User: What is the target, and where does the binder sit?

Advisor: The target is Fur-regulated basic protein FbpA from Bacillus, possibly just one domain of it. A nanobody lies against its helices, a short strand and neighbouring loops.

User: Here is the target: MRERKYSVDERTYTLLEYGKEYLKKTYKETNGASIDPRTLTDEEIMSHGLEFLNERMMEDENVFEIKC
And the starting nanobody: QVQLVESGGGLVQAGGSLRLSCAASGSITSDDYMGWYRQAPGKQRDFLAVIMPESRTVYADSVKGRFTISRDNAKNTAYLQMNSLKVEDTAVYYCAAIIFDRRIKMYWGQGTQVTVSS

Backbone model:
Amino acid sequence: MRERKYSVDERTYTLLEYGKEYLKKTYKETNGASIDPRTLTDEEIMSHGLEFLNERMMEDENVFEIKC
Amino acid sequence: QVQLVESGGGLVQAGGSLRLSCAASGSITSDDYMGWYRQAPGKQRDFLAVIMPESRTVYADSVKGRFTISRDNAKNTAYLQMNSLKVEDTAVYYCAAIIFDRRIKMYWGQGTQVTVSS
């Protein structure tokens, strides 16, 4: 049984925040050689967030929290 | 229990088209996200496309304009229309479900092989 229904805005915000977190970390670690998230649209950031979730969930079984 | 079954893969010549299908069962509803990823030998699994409620979609830059994700909520089935296929599109294609239930949960199908020959 699902605990509650999450709105589109809550889910979108969650994916955007994970995308930003991942891209900022990568940009810092590569001294600016990777993509700077400040240059990206929300759709582009979300695409990277969806890629990041895939990588982390495949490495360990951590379940990411929903950001509200 | 979540189950995802991909179909429609196969051998196709470069420039050709294929349509992949993913039938979802169990607790997946039209309110959940469905998407497609692919994995070529020796590479990480890459995001391709996701379809969200109200027909909102997100695509990876590498497939924009060539691939189209769609969903038939009555059949609980997602589709990936792949046009203008290239040899570099050769991979195992995985259907994914993304569920927001206290946490983000991802579920995968078994994958379907797509091979693009020149």
How are mutants judged?

Advisor: Structures and outcomes alike are computed, with no binding ever measured. Each mutant is built on the best design so far, and its substitutions carry forward only if it beats that design. All substitutions are in the binder, which is numbered sequentially rather than by an antibody scheme.

User: What do Asp31Gln and Ile98Val do?

Advisor: They are predicted to weaken binding greatly. In CDR1, Asp31 forms a salt bridge with target Arg11, which neutral glutamine cannot do, while binder Ile98 only grazes target Leu50. The mutant has no reliable pose, so its new contacts are unknown.

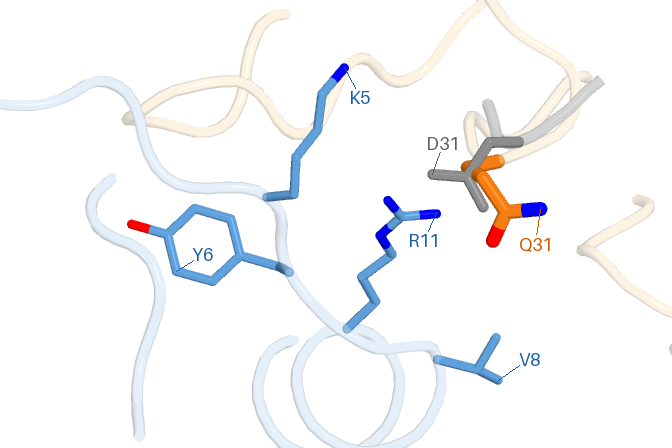
Asp31Gln, with the old side chain gray, the new one orange, and target Lys5, Tyr6, Val8 and Arg11 blue. These views use one predicted model apiece and draw its polar contacts as dashes; only those that persist from model to model count as bonds in the text.

User: And Ile28Arg with Phe100Ile?

Advisor: Computed binding goes down sharply. Binder Ile28 hardly meets the target, but Phe100 in CDR3 nestles among target Tyr6, Arg11, Thr14, Leu15 and Ile66. Isoleucine may not fill the ring's place, though the mutant's placement is too uncertain to tell.

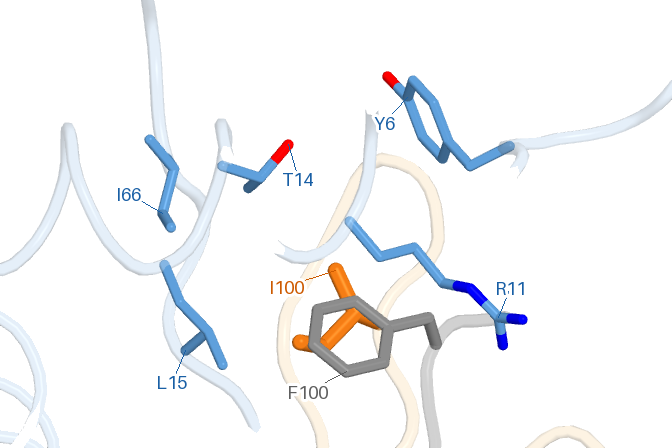
Phe100Ile among target Tyr6, Arg11, Thr14, Leu15 and Ile66.

User: What about Met52Ile and Ile104Phe?

Advisor: Predicted affinity is much lower, and no convincing complex emerges. Met52 in CDR2 rests on target Met46, and Ile104 in CDR3 fits among target Thr14, Tyr18, Leu53, Met57 and Phe64. A rigid ring may crowd that largely hydrophobic pocket.

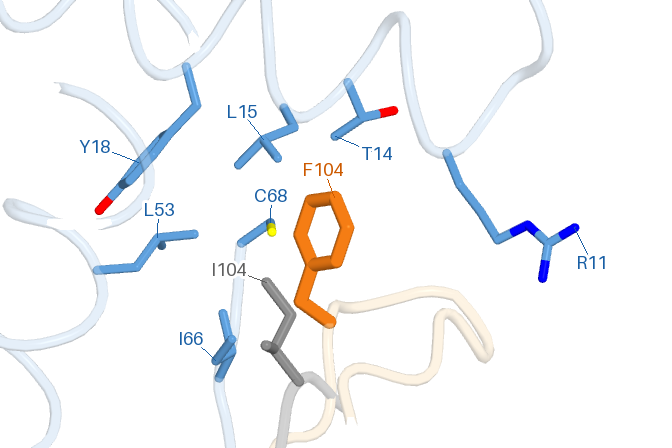
Ile104Phe near target Thr14, Leu15, Tyr18 and Leu53.

User: How does Thr29Tyr with Asp31Arg fare?

Advisor: It is inferior by the score. Binder Thr29 has no lasting contact, whereas arginine at 31 puts a positive charge near target Lys5 and Arg11. Repulsion is plausible, but no dependable pose confirms it.

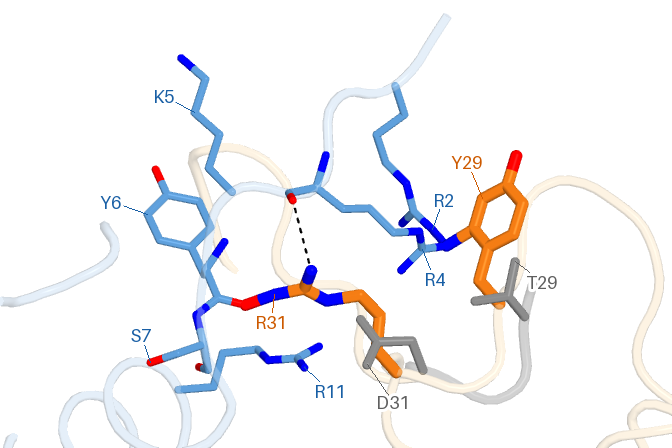
Asp31Arg and Thr29Tyr near target Arg2, Arg4, Lys5 and Arg11.

User: What happens with Val50Met, Arg102Tyr and Ile104Trp?

Advisor: Computed binding falls steeply, leaving the pose unresolved. Binder Val50 touches target Leu50, and binder Arg102 pairs with target Glu3. The mutant removes that positive charge and enlarges two packed side chains, so several causes are possible.

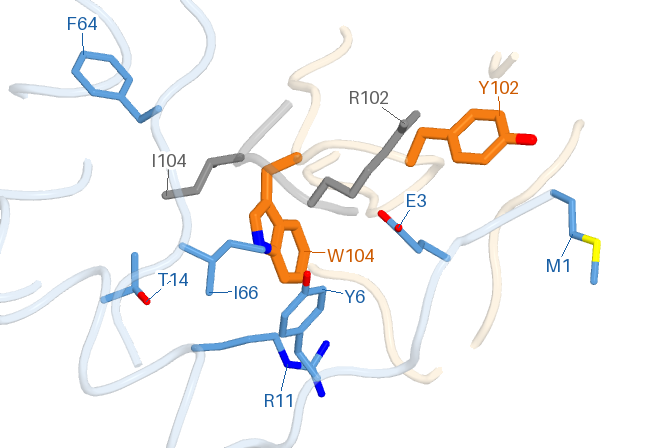
Ile104Trp and Arg102Tyr, laid onto the earlier design's pose, with target Glu3, Tyr6, Thr14 and Phe64.

User: And Phe100Leu with Arg103Gln?

Advisor: This pair is predicted to weaken binding severely. Leucine keeps binder position 100 hydrophobic but lacks the flat ring beside target Tyr6, and glutamine shortens a side chain lying along target Val63 and Phe64. Lost packing is only an inference, as the mutant cannot be placed reliably.

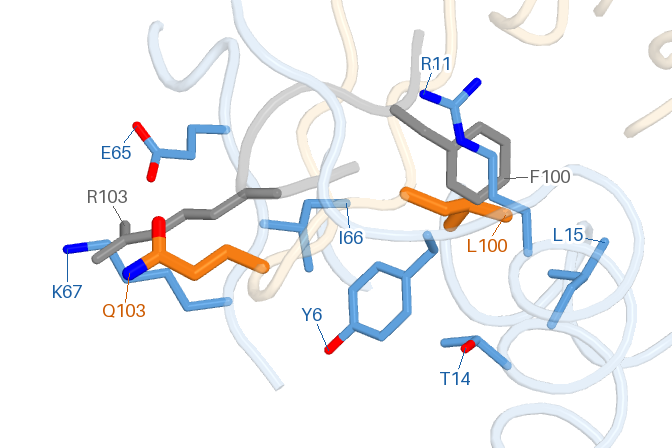
Phe100Leu and Arg103Gln with target Tyr6, Arg11, Glu65 and Ile66.

User: What of Thr29Val and Asp101Tyr?

Advisor: Predicted affinity is lower. Binder Thr29 has no steady partner, but Asp101 in CDR3 lies against target Arg2 and hydrogen-bonds to the backbone of target Glu3. Tyrosine may be too bulky there, although its contacts remain uncertain.

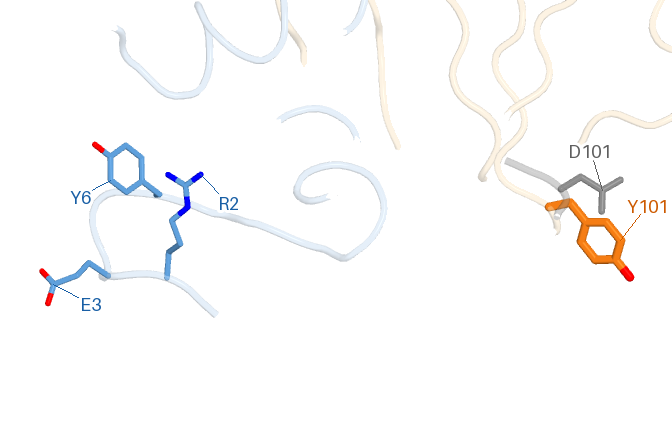
Asp101Tyr beside target Arg2, Glu3 and Tyr6.

User: How about Tyr33Phe and Ile104Leu?

Advisor: Computed binding goes up, making this the best design so far. Binder Phe33 keeps tyrosine's contacts with target Arg11 and Leu15, suggesting the hydroxyl is dispensable. Binder Leu104 packs less widely but retains target Leu53 and the backbone hydrogen bond to target Phe64. CDR2 gains packing on target Val8 and Thr12, while binder Arg102 loses its salt bridge. These mixed changes do not clearly explain the gain.

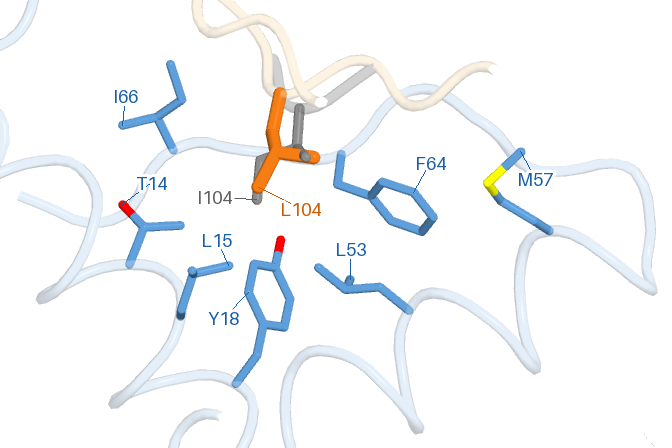
Ile104Leu among target Tyr18, Leu53, Met57 and Phe64.

User: What do Asp101Lys and Leu104Tyr do?

Advisor: The mutant is far inferior by the score and has no trustworthy pose. Lysine brings positive charge toward target Arg2, and tyrosine brings a large, polar-tipped ring toward target Leu53 and Phe64. Either could be unwelcome.

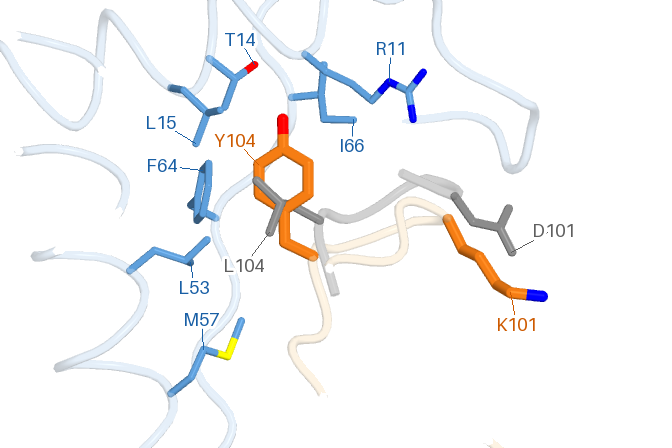
Leu104Tyr and Asp101Lys with target Thr14, Leu53, Met57 and Phe64.

User: And Asp32Asn, Met52Gly and Asp101Asn?

Advisor: Predicted affinity is far lower. Binder residue 32 loses its salt bridge to target Arg2, residue 52 leaves target Thr12, and residue 101 releases target Arg2 and Glu3. Removing acids beside a basic stretch probably hurts, though glycine may also loosen CDR2.

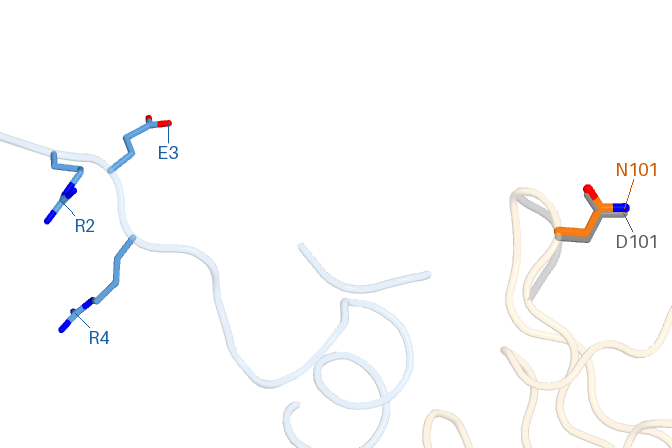
Asp101Asn beside target Arg2, Glu3 and Arg4.

User: What about Ile28Pro with Asp32Ser?

Advisor: They are predicted to weaken binding. Neither new residue holds a contact, and target Arg2 loses both its salt bridge with binder Asp32 and its hydrogen bond with binder Ser27. The missing charge may matter, or proline may reshape CDR1.

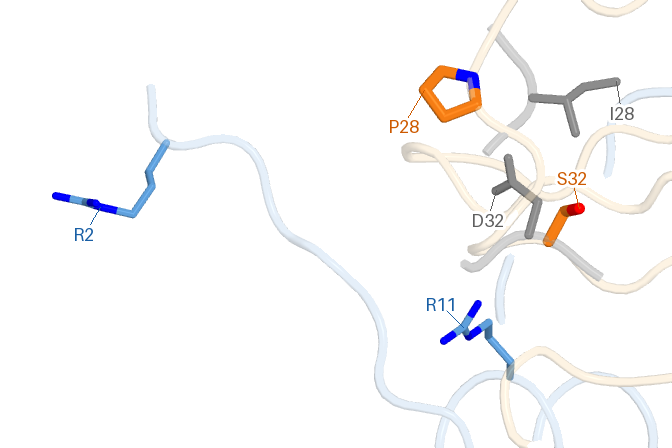
Asp32Ser and Ile28Pro near target Arg2 and Arg11.

User: How do Phe33Leu, Met52Leu and Arg103Ile fare?

Advisor: Computed binding goes down. Binder Leu33 keeps target Arg11 but no longer reaches Leu15, and binder Leu52 merely brushes the helix. Binder Ile103 still touches target Val63 but cannot reproduce arginine's salt bridge with target Glu65. Each loss may contribute.

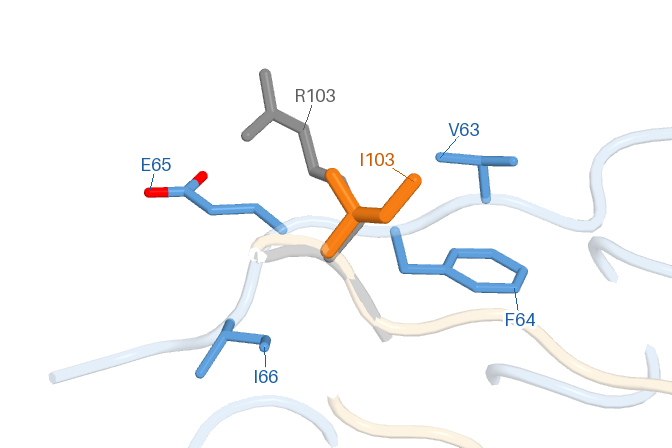
Arg103Ile along target Val63, Phe64, Glu65 and Ile66.

User: And Phe33Leu with Asp101Glu?

Advisor: By the score, it is inferior. Binder Glu101 gains a salt bridge to target Arg2, but binder Leu33 again misses target Leu15. Both Leu33 mutants also lose the bridge from binder Asp31 to target Arg11, hinting that leucine suits this spot poorly.

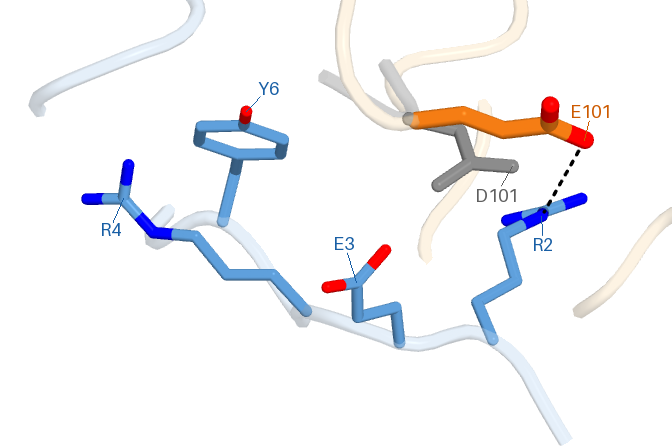
Asp101Glu beside target Arg2, Glu3, Arg4 and Tyr6.

User: What happens with Leu104Ile and Met106Arg?

Advisor: Predicted affinity is much higher, and both join the best design so far. In CDR3, Met106 lies on target Leu53, Met57 and Phe64. Arginine keeps the Met57 contact while adding a hydrogen bond to target Asn54 and a salt bridge to target Glu61. Its long stem and charged tip seem suited to this hydrophobic patch with a polar rim. However, the restored binder Ile104 also regains target Tyr18 and Met57, so neither substitution earns sole credit.

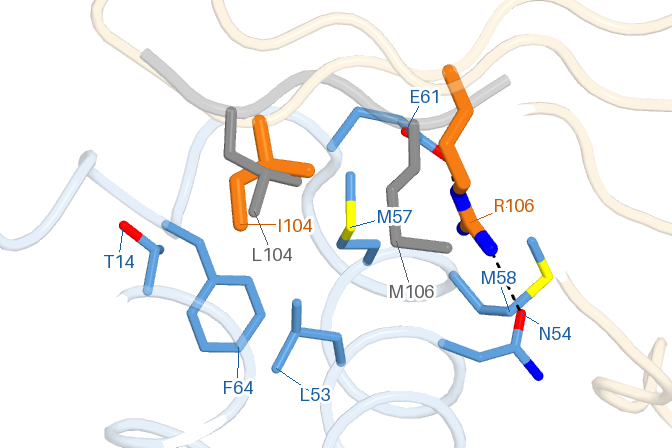
Leu104Ile and Met106Arg with target Asn54, Met57, Glu61 and Phe64.

User: What of Ile99Tyr and Arg106Thr?

Advisor: Computed binding drops a long way. Binder Tyr99 loses isoleucine's contact with target Arg2. Binder Thr106 gives up target Asn54 and Glu61 and only skims Met57, presumably because it is short and uncharged.

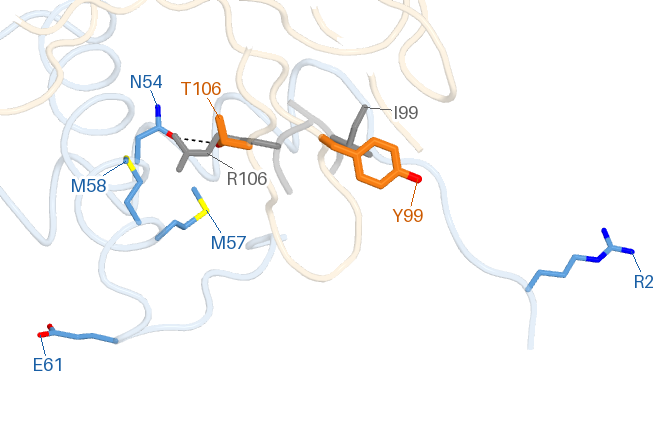
Arg106Thr and Ile99Tyr with target Arg2, Asn54, Met57 and Glu61.

User: How about Asp101Lys and Ile104Met?

Advisor: They are predicted to weaken binding substantially. Binder Lys101 pairs with target Glu3, and binder Met104 spreads further through the pocket, yet target Arg2 loses its contacts with binder residues 27, 32 and 101. That disruption, or methionine's flexibility, may outweigh the gains.

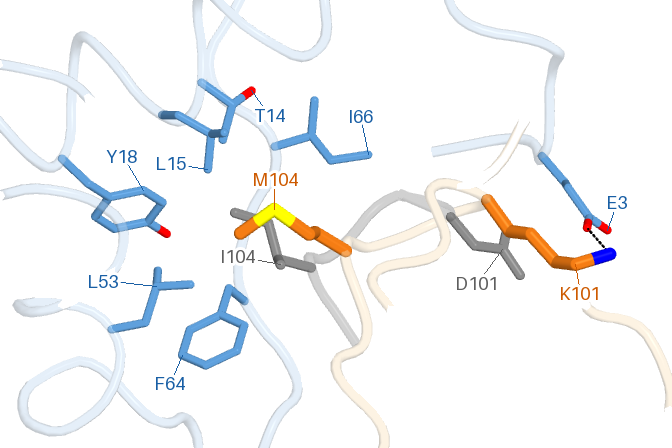
Ile104Met and Asp101Lys with target Glu3, Tyr18, Leu53 and Phe64.

User: And Arg103Gly with Ile104Val?

Advisor: This mutant is far inferior by the score. Glycine removes the side chain that pairs with target Glu65, and valine offers less to the pocket at target Tyr18, Met57 and Phe64. A floppier, less snug CDR3 is plausible, but the pose is too doubtful to say.

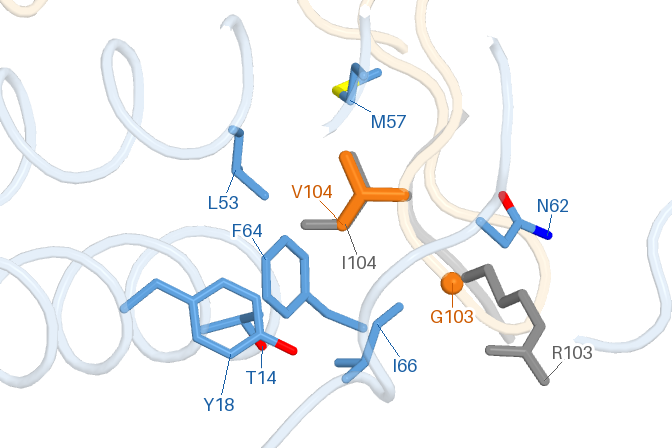
Ile104Val and Arg103Gly with target Tyr18, Met57, Asn62 and Phe64.

User: What do Ser27Gly, Phe33Asp and Asp101Thr do?

Advisor: Together they are predicted to strengthen binding, and all are kept. Binder Asp33 trades packing on target Leu15 for a salt bridge to target Arg11, which binder Asp31 relinquishes. Binder Gly27 lets go of target Arg2, binder Thr101 settles along target Glu3, Arg4 and Lys5, and binder Asp32 switches from target Arg2 to Lys5. The gain may reflect this rearranged charge pairing as a whole.

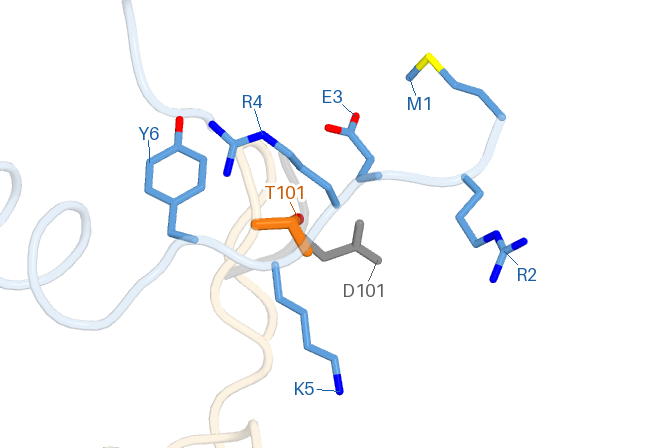
Asp101Thr along target Arg2, Glu3, Arg4 and Lys5.

User: Which design is best overall?

Advisor: This one, with a confidently modelled interface and much higher predicted affinity than the start: QVQLVESGGGLVQAGGSLRLSCAASGGITSDDDMGWYRQAPGKQRDFLAVIMPESRTVYADSVKGRFTISRDNAKNTAYLQMNSLKVEDTAVYYCAAIIFTRRIKRYWGQGTQVTVSS

It carries Ser27Gly, Tyr33Asp, Asp101Thr and Met106Arg, with position 104 back at isoleucine.

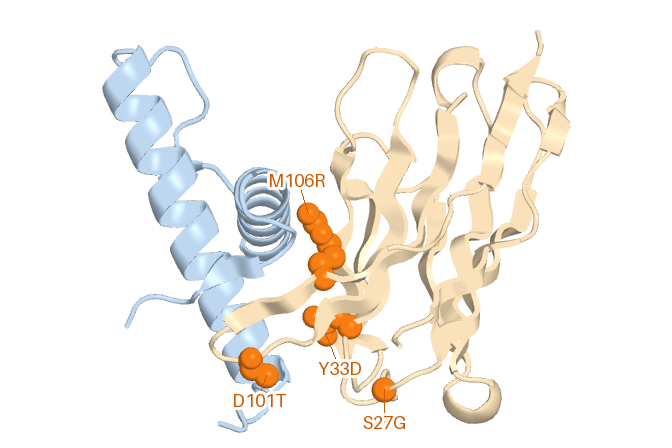
The final complex, with the target pale blue, the binder pale orange and side chains that differ from the start as orange spheres.

User: What does this target want from a binder?

Advisor: Every mutant combines substitutions, so individual preferences are inferred. The predictions favor a CDR3 with two hydrophobic anchors: Phe100 against target Tyr6, Arg11 and Thr14, and isoleucine or leucine at 104 beside target Phe64. The loop's backbone pairs with the target's strand, supported by long, basic side chains. In the final design, binder Arg102 and Arg103 bridge to target Glu65, while binder Arg106 lies on target Met57 and hydrogen-bonds to target Asn54 and Asn62.

They also favor acids at binder positions 32 and 33, facing target Lys5 and Arg11, and a compact threonine at 101. Binder Phe47, Val50 and Val58 supply hydrophobic cover for target Leu50.

They disfavor aromatics, methionine or valine at binder position 104, aliphatic replacements for Phe100, leucine at 33, lysine or tyrosine at 101, removing the acids at 31 and 32, and shortening the arginines at 103 and 106.